# A nanobody against an XRE family regulator

Our target is a DNA-binding transcriptional regulator of the XRE family, from Verrucomicrobiaceae, and the sequence may be just one domain of it. The site we look at is a stretch of helices and loops where charged and hydrophobic side chains mingle.

Here is the target: MERALVLILKRERERVGISATKLAEQIGISRTTITHLENDDARPTFWVLRKIAAGLKVDISECVVEALEAEVKAKPNKKR

And here is our starting nanobody: QVQLVETGGGLVQPGGSLKLSCAASGSISSFRSLGWYRQAPGKQRELVATMLGDDPYISEDSVKGRFTISRDNAKNTVYLQMNSLKPEDTAVYYCNARKGIRRSDEYWGQGTQVTVSS

Residues are numbered sequentially along each chain, with no antibody scheme. Every structure and binding effect here is a computed prediction, not a measurement.

At the outset, the nanobody's R32 in CDR1 forms a salt bridge with target E12. In CDR2, T50, L52 and Y57 gather around target V16, while in CDR3, R98 and I101 meet target R15. Each mutant is built on the best design so far, the incumbent, and judged against it.

## CDR3 and CDR2 around target R15 and V16

We begin in CDR3. With I101E, predicted binding comes out far weaker than for the incumbent. The isoleucine nestles against target E12, V58, E62 and C63, and its backbone hydrogen-bonds to R15. The mutant finds no reliable pose, probably because we have put a negative charge between acidic residues.

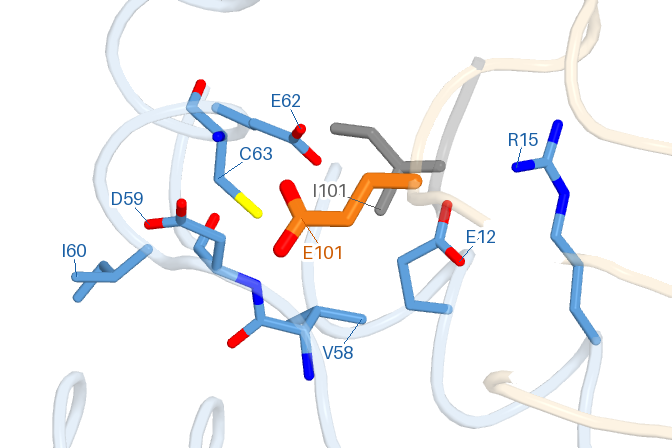
I101E on the incumbent's pose near target E12, V58, E62 and C63, with the old side chain gray, the new one orange and target residues blue. These views use one predicted model apiece and draw its polar contacts as dashes; a bond that most other predictions lack is treated as absent in the text.

Under L52Y, in CDR2, predicted affinity goes down sharply. The leucine fits against target V16, L56 and K57, and with tyrosine the model cannot settle on a complex. The ring is presumably too large for that space.

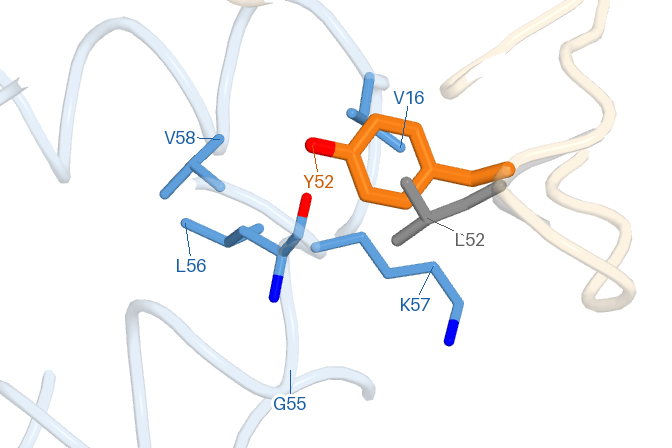
L52Y on the incumbent's pose, with target V16, L56 and K57.

The computed outcome of R103D, in CDR3, is an improvement. The arginine has no lasting contact, whereas aspartate forms a salt bridge with target R15, and the nanobody's L47 now reaches target V16. An acid plausibly suits R15, which already has the nanobody's positive R98 beside it. R103D joins the incumbent.

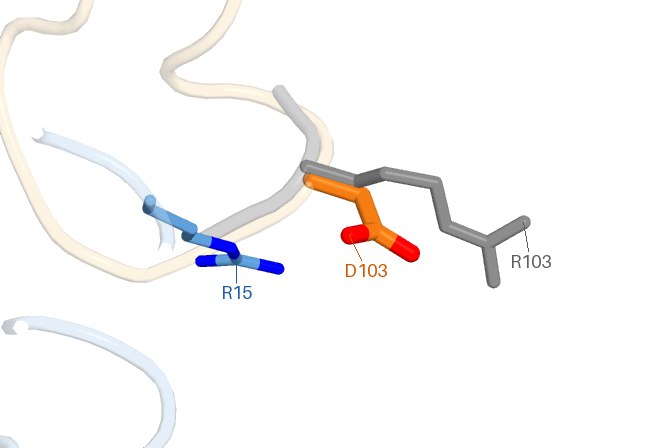
R103D beside target R15.

The predicted binding call for L52N is a loss. Asparagine hydrogen-bonds to the backbone of target L56 but gives up the leucine's hydrophobic contacts. Meanwhile the nanobody's R32 switches from target E12 to E62, and its D55 pairs with target K57. The new polar contacts apparently fail to compensate.

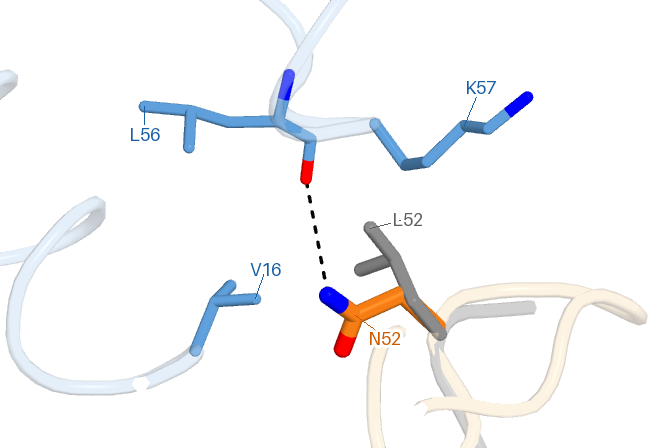
L52N with target V16, L56 and K57, the earlier binder laid onto the new pose.

With R98Y, in CDR3, modelled binding comes out weaker. You might expect it to help, since it removes a positive charge next to target R15. Tyrosine still lies against R15, but the nanobody's L47 loses target V16, so perhaps the arginine helps set the binding geometry.

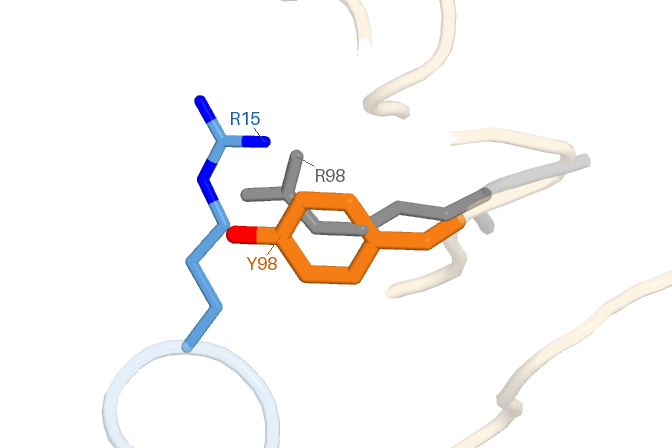
R98Y beside target R15.

## The edge at target I18, K22 and Q26

Under Y57L, in CDR2, predicted affinity holds steady. In the incumbent, the tyrosine rests against target I18 and K22 and hydrogen-bonds to Q26. Leucine keeps only I18, which suggests the other contacts contribute little.

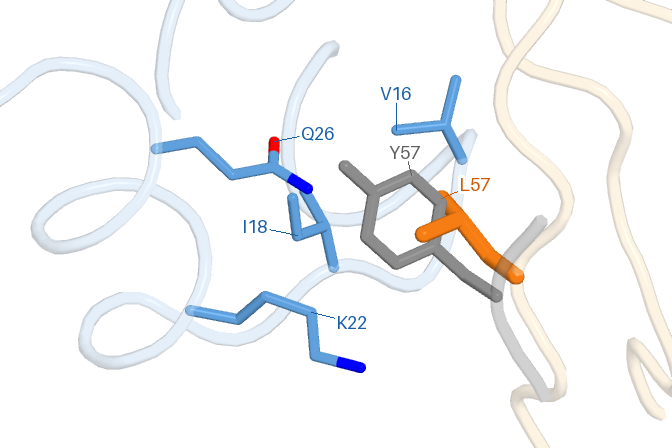
Y57L with target I18, K22 and Q26.

The computed outcome of Y57W is essentially no change. Tryptophan retains target I18 and K22 and drops the Q26 hydrogen bond. This edge seems to accept hydrophobic side chains of quite different sizes, and we keep the tyrosine.

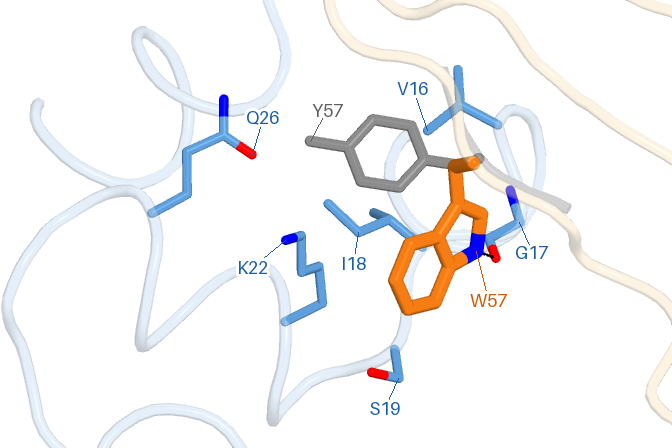
Y57W with target I18, K22 and Q26.

## The face from target E62 to K57

The predicted binding call for G100L, in CDR3, is a large loss. Glycine only grazes target E62, and leucine makes no stable contact, so the contacts explain little. The loop may need a backbone shape that glycine adopts most easily.

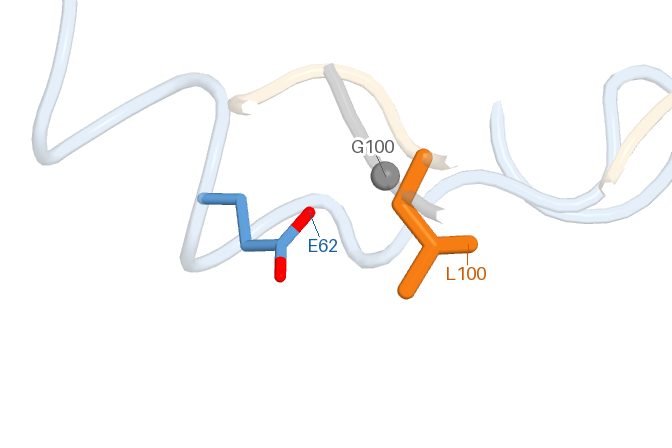
G100L near target E62.

With R32Y, in CDR1, predicted binding comes out weaker. Besides its salt bridge, the arginine hydrogen-bonds to the backbone of target E12 and L56 and lies along K57 and V58. Tyrosine keeps K57 and V58 but none of the polar bonds. Elsewhere, the nanobody's Y57 replaces L47 against target V16 and its R102 pairs with target E69, evidently without making up the difference.

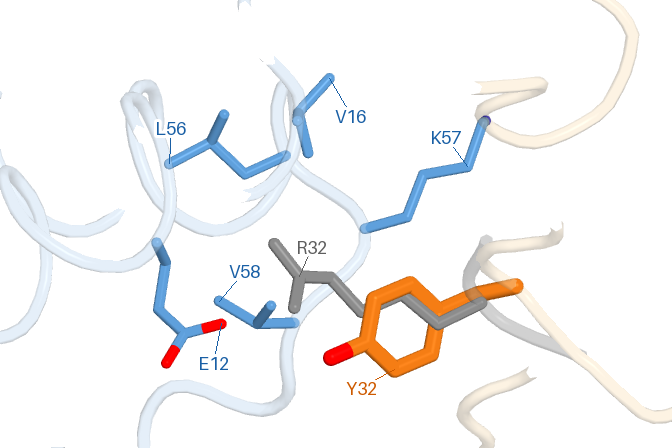
R32Y with target E12, L56, K57 and V58.

Under R32G, modelled affinity goes down. Glycine merely brushes target K57, and although the nanobody's I101 picks up target E66, its L47 loses V16. Since both a ring and a missing side chain do worse, we infer that arginine's charge and hydrogen bonding matter here.

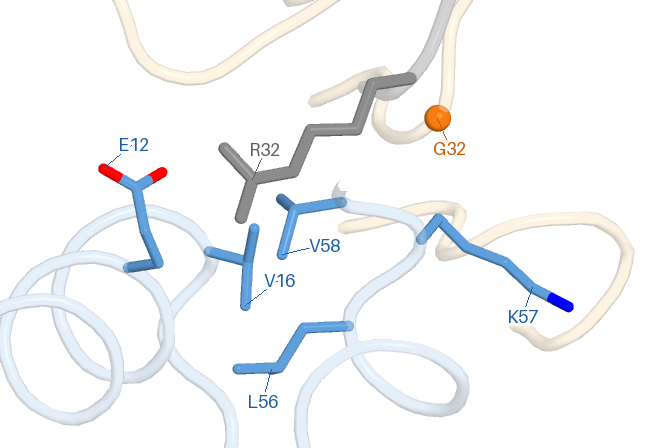
R32G with target E12, L56, K57 and V58.

The computed outcome of G53Y, in CDR2, is an improvement. Glycine hardly reaches target K57, but tyrosine lies against it, and an aromatic ring is a natural partner for lysine's long hydrocarbon stem. The nanobody's D55 also gains a salt bridge to K57, its Y57 reaches target V16, and its R32 trades some contact with target E12 and K57 for a hydrogen bond to the K57 backbone. The benefit may be shared among these shifts. We carry G53Y forward alongside R103D.

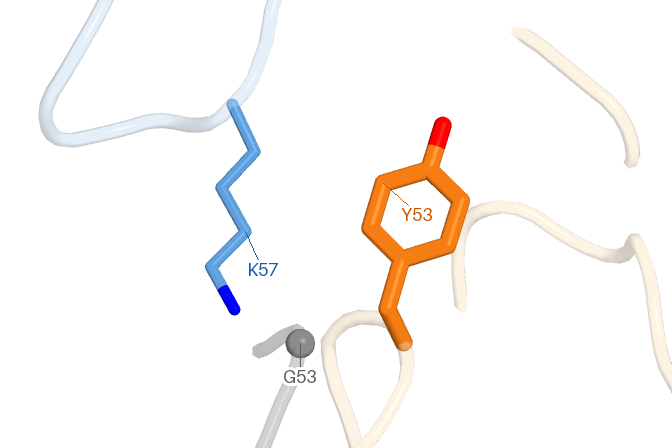
G53Y beside target K57.

## The surface around target E12, R15 and V16

The predicted binding call for I101V is a loss. Both side chains touch target E12, V58 and E62, and both backbones hydrogen-bond to R11 and R15. The contacts offer no explanation, though valine, one carbon smaller, may fill the space less well.

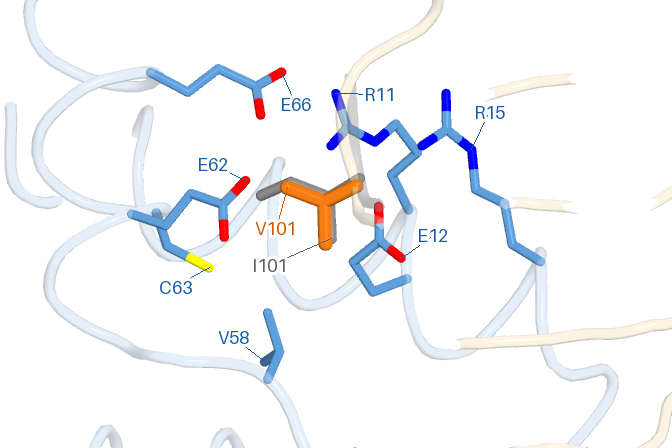
I101V with target R11, E12, R15, V58 and E62.

With L52N, now next to the nanobody's Y53, predicted binding comes out weaker. Asparagine keeps target V16 and hydrogen-bonds to the L56 backbone, but loses the leucine's nonpolar contact with L56 and K57. The nanobody's R32 gains target V58 and loses its bond to K57, while its I101 lets go of V58. On both backgrounds, a polar residue looks like a poor substitute.

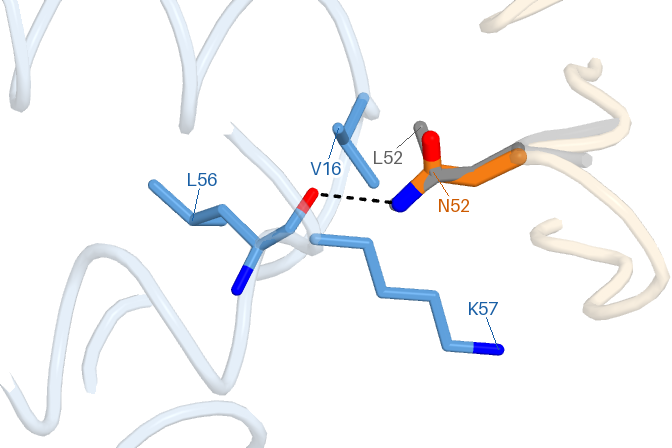
L52N with target V16, L56 and K57.

Under R98Y, on this incumbent, modelled affinity goes down steeply. Yet tyrosine stays against target R15 and adds a hydrogen bond to E12, and the nanobody's R32 gains target V58. The contacts do not account for the drop, so notice that a richer set of them need not mean a better design.

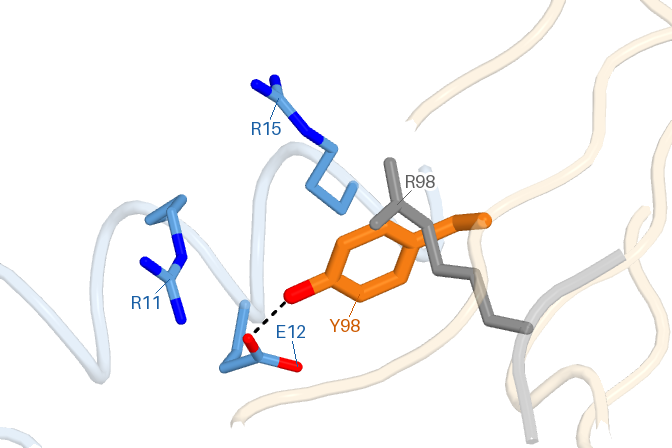
R98Y with target R11, E12 and R15.

The computed outcome of S33I, in CDR1, is an improvement. Serine has no persistent contact, whereas isoleucine reaches target R15 and V16, probably burying the valine and the arginine's nonpolar stem. The nanobody's R32 takes over target V58 from I101, and its R102 loses a salt bridge with target E69. S33I goes into the incumbent.

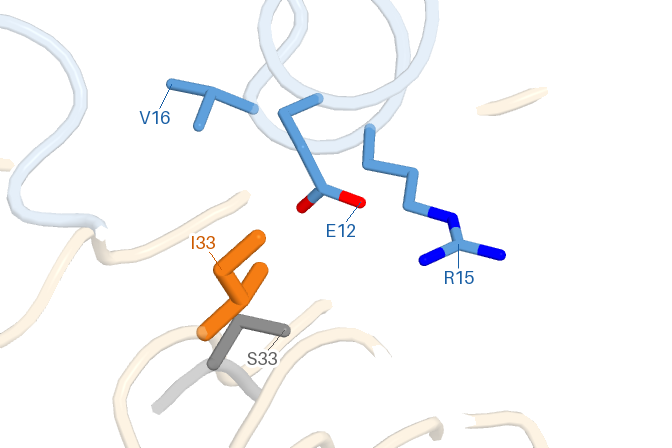
S33I with target E12, R15 and V16.

The predicted binding call for R102F, in CDR3, is a large loss. The arginine has no steady partner in the incumbent, yet with phenylalanine no dependable pose emerges. The contacts give no reason, although the loop's shape or its charge near the target's acidic residues may be involved.

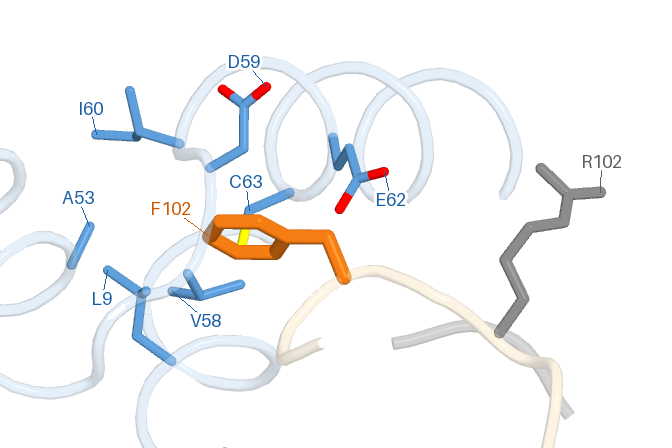
R102F on the incumbent's pose, near target V58, D59, I60, E62 and C63.

## The interface as a whole

Our best design is S33I+G53Y+R103D, with a confidently modelled interface and far better predicted binding than the starting nanobody.

Its sequence is: QVQLVETGGGLVQPGGSLKLSCAASGSISSFRILGWYRQAPGKQRELVATMLYDDPYISEDSVKGRFTISRDNAKNTVYLQMNSLKPEDTAVYYCNARKGIRDSDEYWGQGTQVTVSS

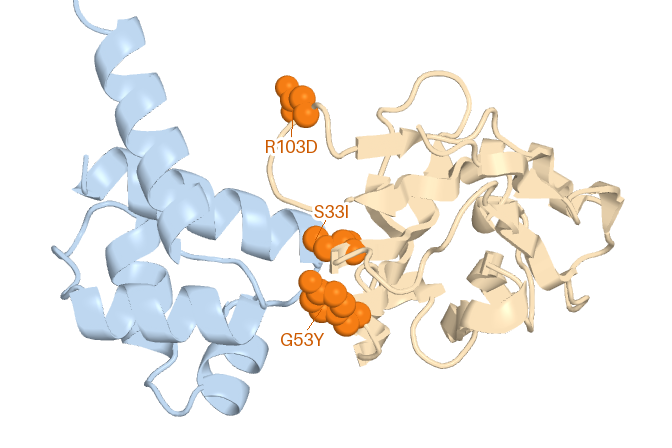
The final complex, target pale blue and nanobody pale orange, with side chains that differ from the start as orange spheres.

So what does this target want? The predictions favor hydrophobic cover around its V16, with leucine at nanobody position 52 and isoleucine at 33, while the nanobody's T50 hydrogen-bonds to the V16 backbone. They favor arginine at 32, bridging to target E12 and bonding to the backbone at L56 and K57, and a full-sized isoleucine at 101, against target E12, E62 and C63. Target K57 is well served by tyrosine at 53 with aspartate at 55 nearby. Aspartate also beats arginine at 103, although its salt bridge to target R15 is not among the final model's main contacts. Position 57 is forgiving, taking tyrosine, leucine or tryptophan.

The same predictions advise against an acid or a smaller side chain at 101, a bulky ring or a polar amide at 52, and giving up the arginine at 32. They also favor leaving the nanobody's R98, G100 and R102 alone, even though their contacts make them look easy to improve.